Student: The target is a NUDIX domain-containing protein from Bacillus.

Target sequence: MEPPLQRRKSAFISNNHEGIRFKKEEAVYEPRTGVYAVIFHPSLDQVGLIRTDCGKLFLPGGGIEGQETHEQCLVREAREEMGSAISVGAYIGSAKRYFYSTKEHKDSLSIGHFYICKKGEKMCEPTEEDHHYEWVPSEDAIGGLFHEHQSWAVREAALKKKTLHNKP

Starting binder: METTKERLIKLFKIAIEKIEKMYPKNNPNQIDYFKLAKKYPDEILEMLLEKIDEYEDLSDEEMAEKIFNKIMNFLYKKILKQ

All structures and binding outcomes here are computed predictions, not measurements.

What happens when the binder takes K18F and L80E together?

Tutor: The pair is predicted to impair binding. In the starting binder, Lys18 in helix 1 lies against target Ile20 and Phe22 and hydrogen-bonds to the Ile20 backbone, while Leu80 in helix 4 meets target Lys162. The variant cannot be placed reliably, and neither edit can be blamed alone. The starting design remains the incumbent.

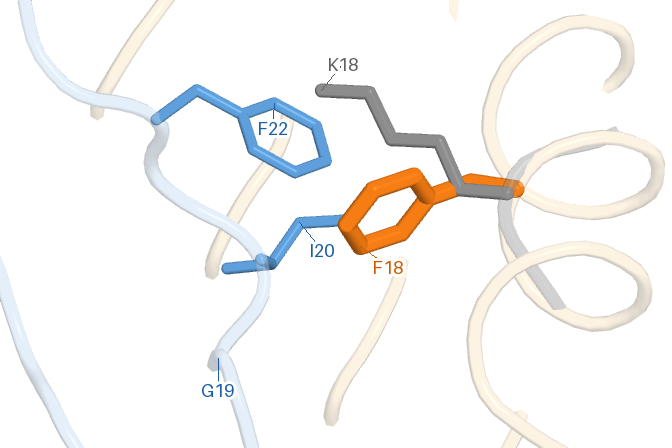
K18F laid onto the earlier pose, with the old side chain gray, the new one orange, and target Gly19, Ile20 and Phe22 blue. Throughout, dashed lines are the polar contacts of just the one model drawn; the discussion ignores those that don't recur across predictions.

Student: What about M72F?

Tutor: Predicted affinity is lower, so the edit is dropped. Binder Met72, in helix 4, rests against target Arg155. With phenylalanine there is no dependable binding geometry from which to read a cause.

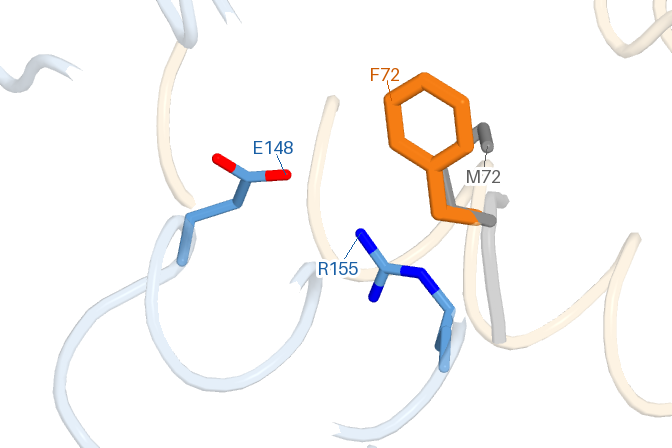
M72F with target Glu148 and Arg155.

Student: And K18Q?

Tutor: It is predicted to improve binding, and this variant becomes the incumbent. Binder Gln18 still touches target Ile20, but its hydrogen bond goes to the backbone of target Arg21. Binder Leu11 and Ala64 now meet target Phe22, although binder Glu65 loses its salt bridge to Arg21. A shorter, neutral side chain may sit more comfortably than lysine beside that arginine.

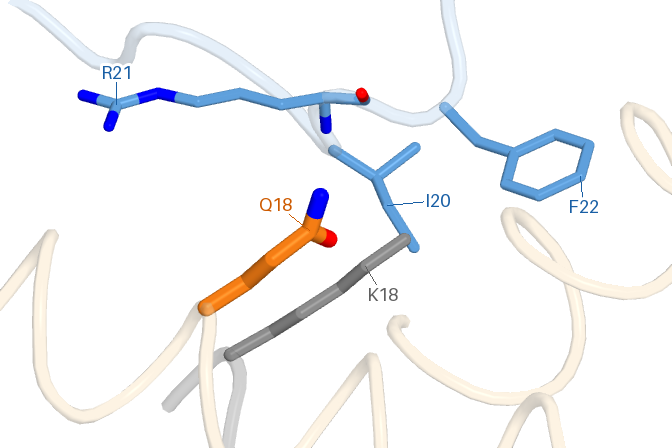
K18Q with target Ile20, Arg21 and Phe22.

Student: With Gln18 in place, how do Y23H, E65D and L80G fare?

Tutor: They are computed to be strongly unfavorable and are discarded. In the incumbent, loop residue Tyr23 only grazes target His17 and Trp152, Glu65 in helix 4 bonds to target Arg97 and the Glu148 backbone, and Leu80 meets target Lys162. Aspartate may lack the reach and glycine may loosen the helix, but the variant's placement is too uncertain to tell.

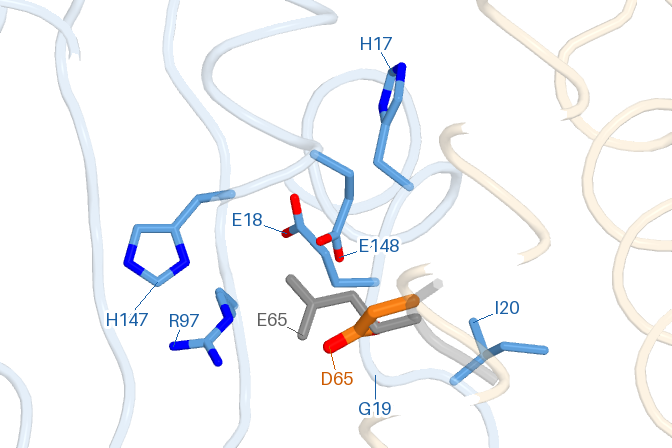
E65D with nearby target residues, including Ile20, Arg97 and Glu148.

Student: What does N69K do?

Tutor: It is predicted to diminish binding, so Asn69 stays. This helix 4 residue hydrogen-bonds to target Ser151 and Arg155, whereas lysine merely brushes target Glu148. The binder shifts, gaining some contacts but losing those of its Leu11 and Ala64 with target Phe22. A long, positive side chain plausibly fits poorly near Arg155.

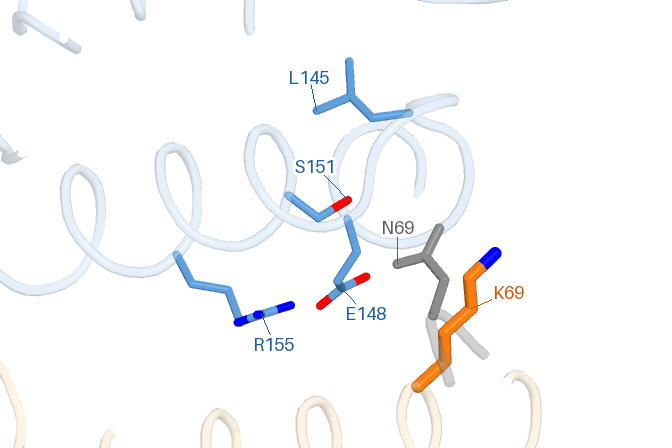
N69K with target Leu145, Glu148, Ser151 and Arg155.

Student: What if M72F is made on the Gln18 background?

Tutor: Predicted affinity is much lower, and the incumbent stands. Binder Met72 again lies against target Arg155, and the variant again has no well-defined position. The rigid ring may be hard to accommodate in this arrangement.

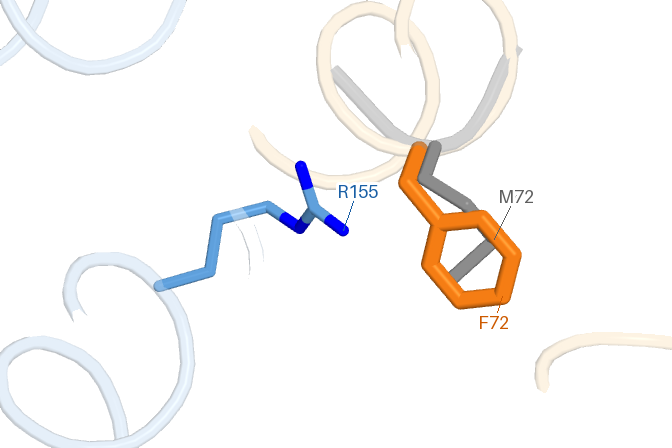
M72F laid onto the earlier pose, with target Arg155.

Student: How about E65L, F68Y and Y76W, all in helix 4?

Tutor: That set is predicted to be deleterious and is not kept. Leucine cannot reproduce the salt bridge from binder Glu65 to target Arg97. Binder Phe68 contacts target His17, Ile20 and Glu148, and binder Tyr76 nestles among target Ile142, Arg155, Ala158 and Leu159. Larger side chains might crowd those sites, but no trustworthy complex shows it.

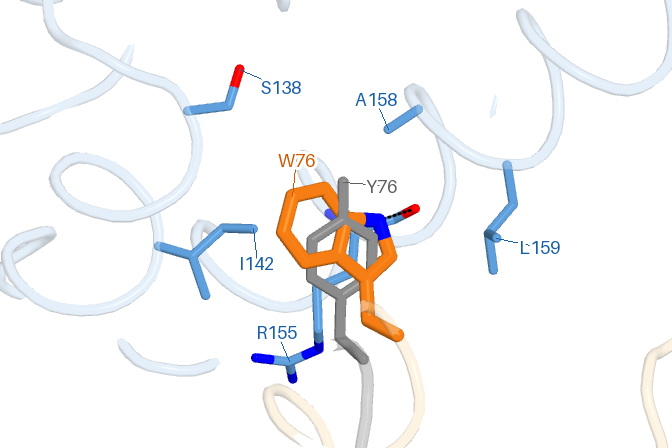
Y76W with target Ser138, Ile142, Arg155, Ala158 and Leu159.

Student: And M22I, I31F and Y76P?

Tutor: Together they are predicted to impair binding severely, so none is retained. Binder Met22 skims the target's His17 to Gly19 loop, and binder Ile31 touches target Leu159. Proline removes the Tyr76 ring from its largely nonpolar site and probably distorts helix 4. That makes it a suspect, though the edits are not separated and the variant's position is unresolved.

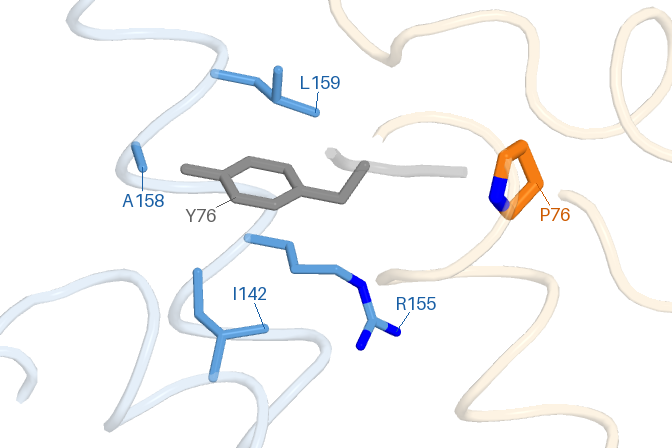
Y76P laid onto the earlier pose, with target Ile142, Arg155, Ala158 and Leu159.

Student: What comes of N29V?

Tutor: It is computed to be unfavorable and is set aside. Asn29, in a binder loop, has no consistent target partner in the incumbent. Valine reaches target Leu159, while binder Leu11 loses target Phe22. That exchange does not clearly explain the result.

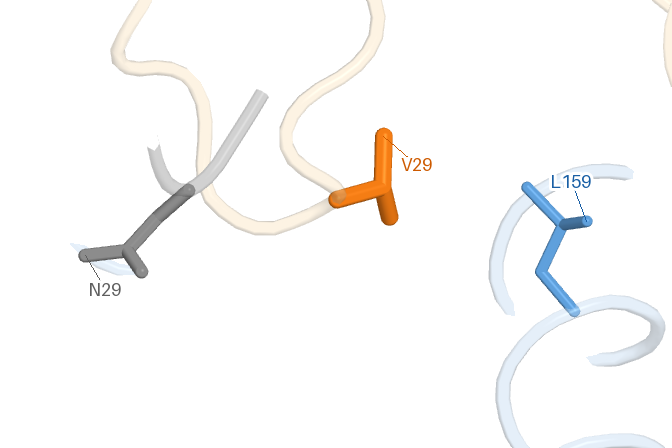
N29V with target Leu159, the old binder laid onto the new pose.

Student: What about L11Y with A64S?

Tutor: Predicted affinity falls, and the incumbent is unchanged. Binder Leu11 in helix 1 and Ala64 in helix 4 both lean on target Phe22. Extra bulk or polarity may suit that ring less well, though the variant gives no reliable structure to check.

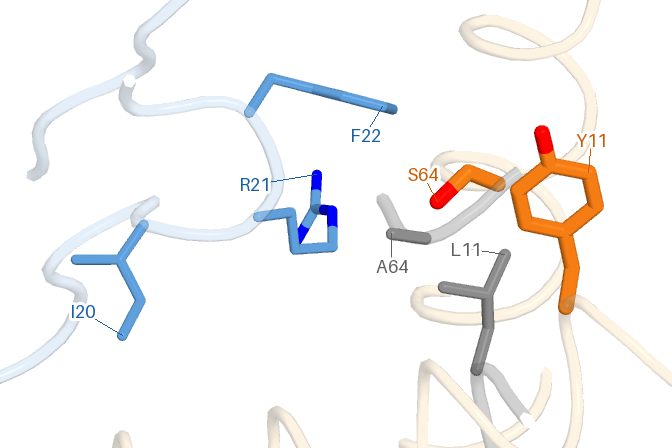
A64S and L11Y with target Ile20, Arg21 and Phe22.

Student: How do M72Q and L80R turn out?

Tutor: They are predicted to be highly deleterious, and both are dropped. Binder Met72 and Leu80 lie against target Arg155 and Lys162, respectively, whose long side chains offer nonpolar surface as well as charge. Polar replacements may lose that fit, and arginine could repel Lys162. The variant's binding mode is uncertain, so this is inference.

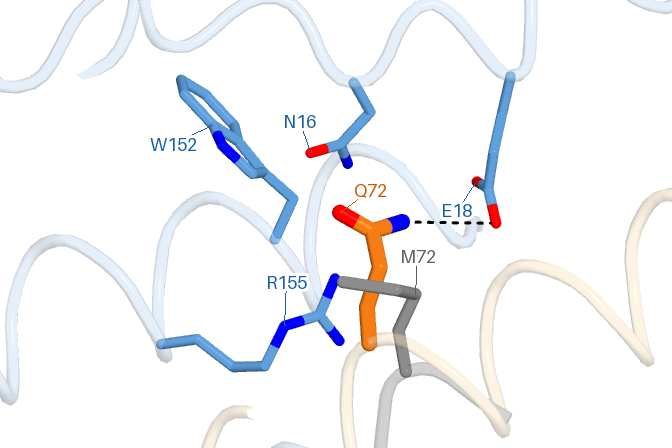
M72Q with target Asn16, Glu18, Trp152 and Arg155.

Student: And M22H with K77R?

Tutor: This pair is predicted to diminish binding and is not carried forward. Binder Met22 in helix 1 lightly touches target His17, Glu18 and Gly19, while binder Lys77 in helix 4 contacts target Glu139. Arginine preserves the charge, yet the variant finds no clear placement. The contacts do not say why.

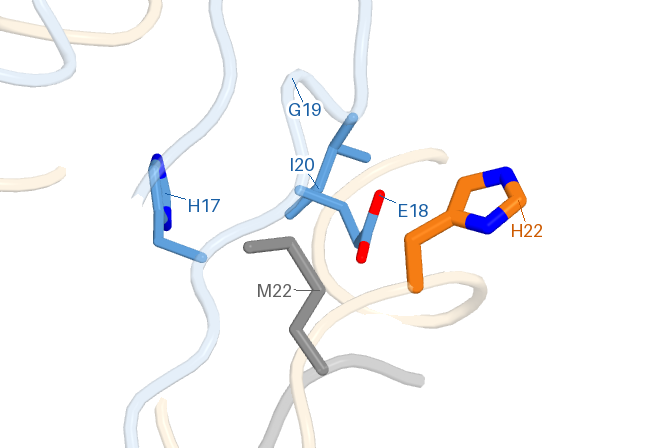
M22H with target His17, Glu18, Gly19 and Ile20.

Student: What happens with K25I, M72F and N73Q?

Tutor: They are predicted to boost binding greatly, and all three enter the incumbent. Binder Asn73 hydrogen-bonds to target Arg155 and the Ile142 backbone; Gln73 instead bonds to the target Glu139 backbone and touches Gly143. The binder shifts, its Tyr23 engaging target Trp152 and Arg155 while its Asn69 gives up hydrogen bonds to Ser151 and Arg155.

Binder Phe72 rests on Arg155 as methionine does, and loop position 25 has no steady contact either way. Since M72F alone is computed to be unfavorable twice, its companions may allow a geometry that accepts the ring, but no single edit can take the credit.

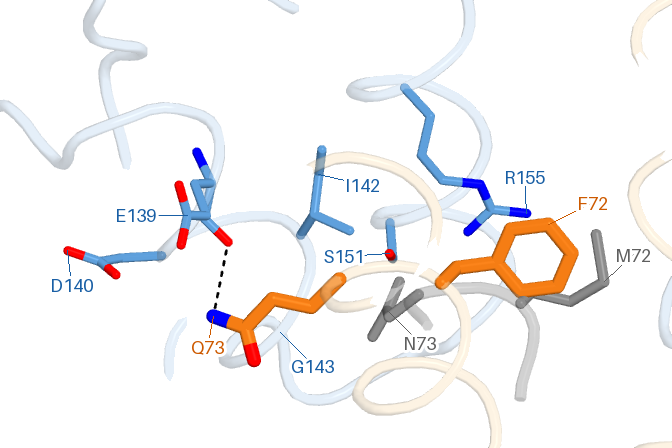
N73Q and M72F with target Glu139, Asp140, Ile142, Gly143, Ser151 and Arg155.

Student: From there, what do M22E and K77E do?

Tutor: Predicted affinity is much higher, making this variant the incumbent. Where binder Met22 makes only glancing contacts, Glu22 hydrogen-bonds to the backbone of target Glu18, Gly19, Ile20 and Arg21. A carboxylate suits the exposed backbone NH groups where a loop enters a helix. Binder Asn29 also gains a backbone-to-backbone hydrogen bond with target Ile13. Binder Glu77 sits near the like-charged target Glu139, so Glu22 seems the likelier contributor, though it is not tested alone.

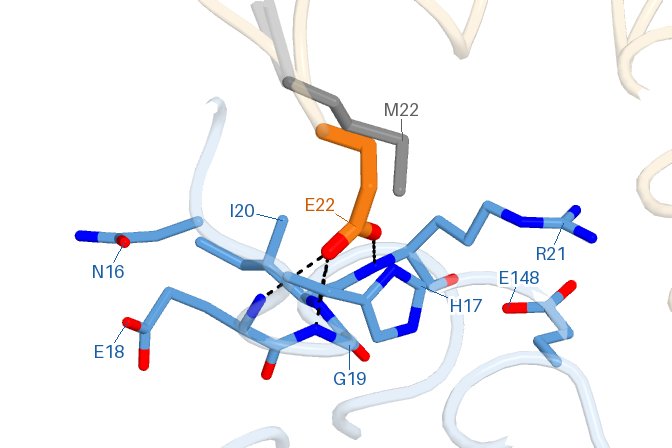
M22E with target Asn16 through Arg21 and Glu148.

Student: How about Y23F and E65D?

Tutor: These are computed to be very unfavorable, so Tyr23 and Glu65 stay. Binder Phe23 still touches target His17 and Trp152 but, lacking the hydroxyl, loses the hydrogen bonds to His17 and Arg155. Binder Asp65 pairs with target Arg21 instead of Arg97 and loses the bond to the Glu148 backbone. Both edits look conservative, yet each removes specific polar contacts, and either could matter.

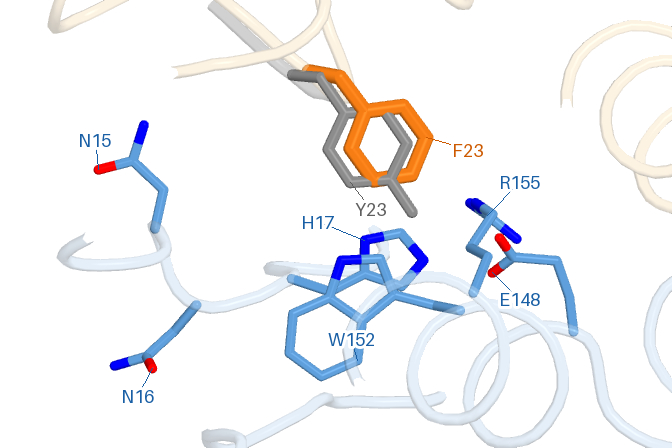
Y23F with target Asn15, Asn16, His17, Glu148, Trp152 and Arg155.

Student: What about Y33I alone?

Tutor: It is predicted to impair binding sharply and is rejected. Binder Tyr33, in helix 2, lies against target Arg155 and hydrogen-bonds to it, whereas isoleucine makes no lasting contact. The binder moves, and its Gln18 and Glu22 lose hydrogen bonds to target Arg21 and Gly19, respectively. The tyrosine may therefore help hold the wider interface in register.

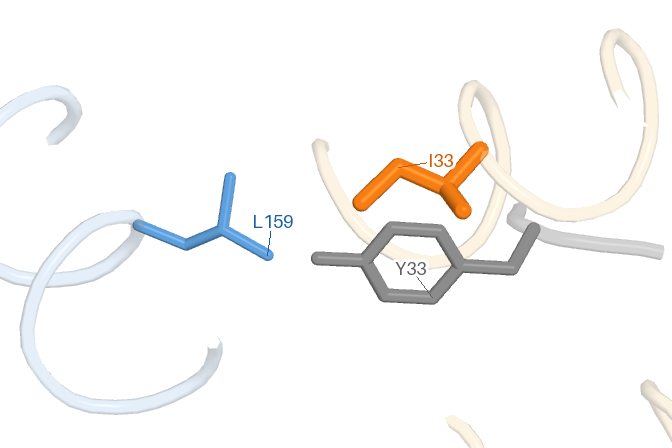
Y33I with target Leu159, the old binder laid onto the new pose.

Student: And Q18E with E65N?

Tutor: Predicted affinity is lower, so neither is kept. Binder Glu18 forms a salt bridge with target Arg21 in place of glutamine's hydrogen bond. However, binder Asn65 hardly reaches the target, losing the links to Arg97 and the Glu148 backbone, and binder Ala64 lets go of target Arg21 and Phe22. Those losses appear to outweigh the new charge pair.

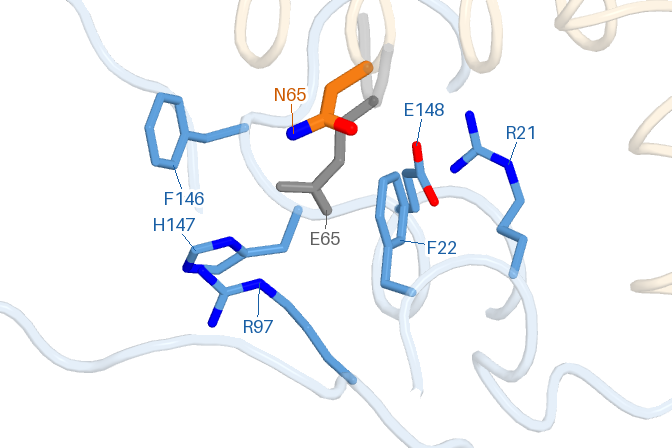
E65N with target Arg21, Phe22, Arg97, Phe146, His147 and Glu148.

Student: What do E61T and E65L give?

Tutor: They are predicted to diminish binding greatly, and the incumbent holds. Binder Glu61 and Glu65, both in helix 4, touch target Phe22, and Glu65 also bonds to target Arg97 and Glu148. Leucine's side chain cannot make those bonds, which is a plausible cause, but the edits come together and the variant has no settled position.

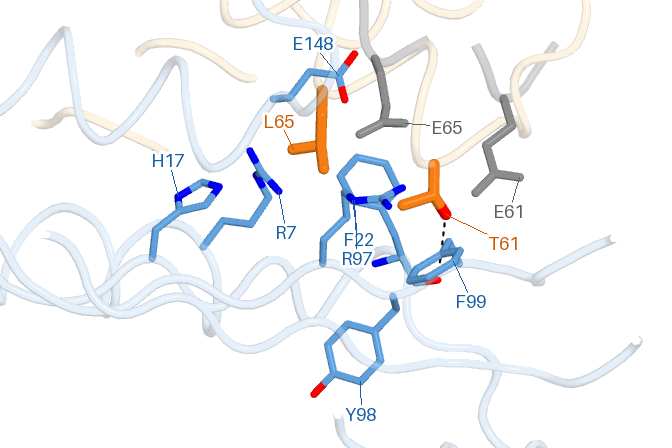
E65L and E61T with nearby target residues, including Phe22, Arg97 and Glu148.

Student: Which design is best overall, then?

Tutor: The one carrying K18Q, M22E, K25I, M72F, N73Q and K77E. Its predicted affinity is far higher than the starting binder's, and its interface is modelled with confidence.

Its sequence: METTKERLIKLFKIAIEQIEKEYPINNPNQIDYFKLAKKYPDEILEMLLEKIDEYEDLSDEEMAEKIFNKIFQFLYEKILKQ

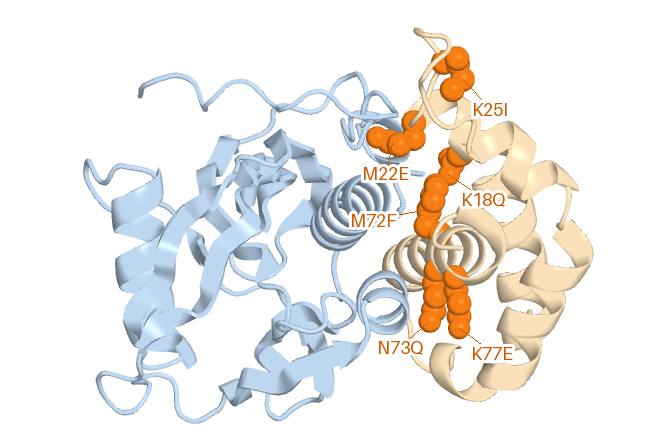
The whole final complex, with the target pale blue, the binder pale orange and side chains that differ from the start as orange spheres.

Student: What does this target want from a binder?

Tutor: The predictions favor polar side chains of the proper reach, supported by aromatic packing. On binder helix 1, they favor glutamine over lysine at 18, beside target Arg21, and glutamate at 22 to meet the target backbone from Glu18 to Arg21. Tyrosines at binder positions 23 and 33 supply both rings and hydrogen bonds around target Arg155, with the cleaner evidence for Tyr33.

On helix 4, they favor glutamate at 65, spanning target Arg97 and the Glu148 backbone. Every variant replacing it is computed to be unfavorable, though each carries other edits too. Binder Ala64 meets target Phe22, binder Phe68 lies against target Arg21 and Glu148, and binder Tyr76 and Leu80 cover the nonpolar patch around target Leu159. Binder Phe72 is favored only in the company of Gln73 and Ile25.

The predictions argue against lysine at binder position 69, valine at 29, isoleucine at 33, and M72F on its own. Less directly, from combined edits, they discourage shortening or neutralizing Glu65, removing the Tyr23 hydroxyl, placing a charge at 80, and putting proline or glycine into helix 4.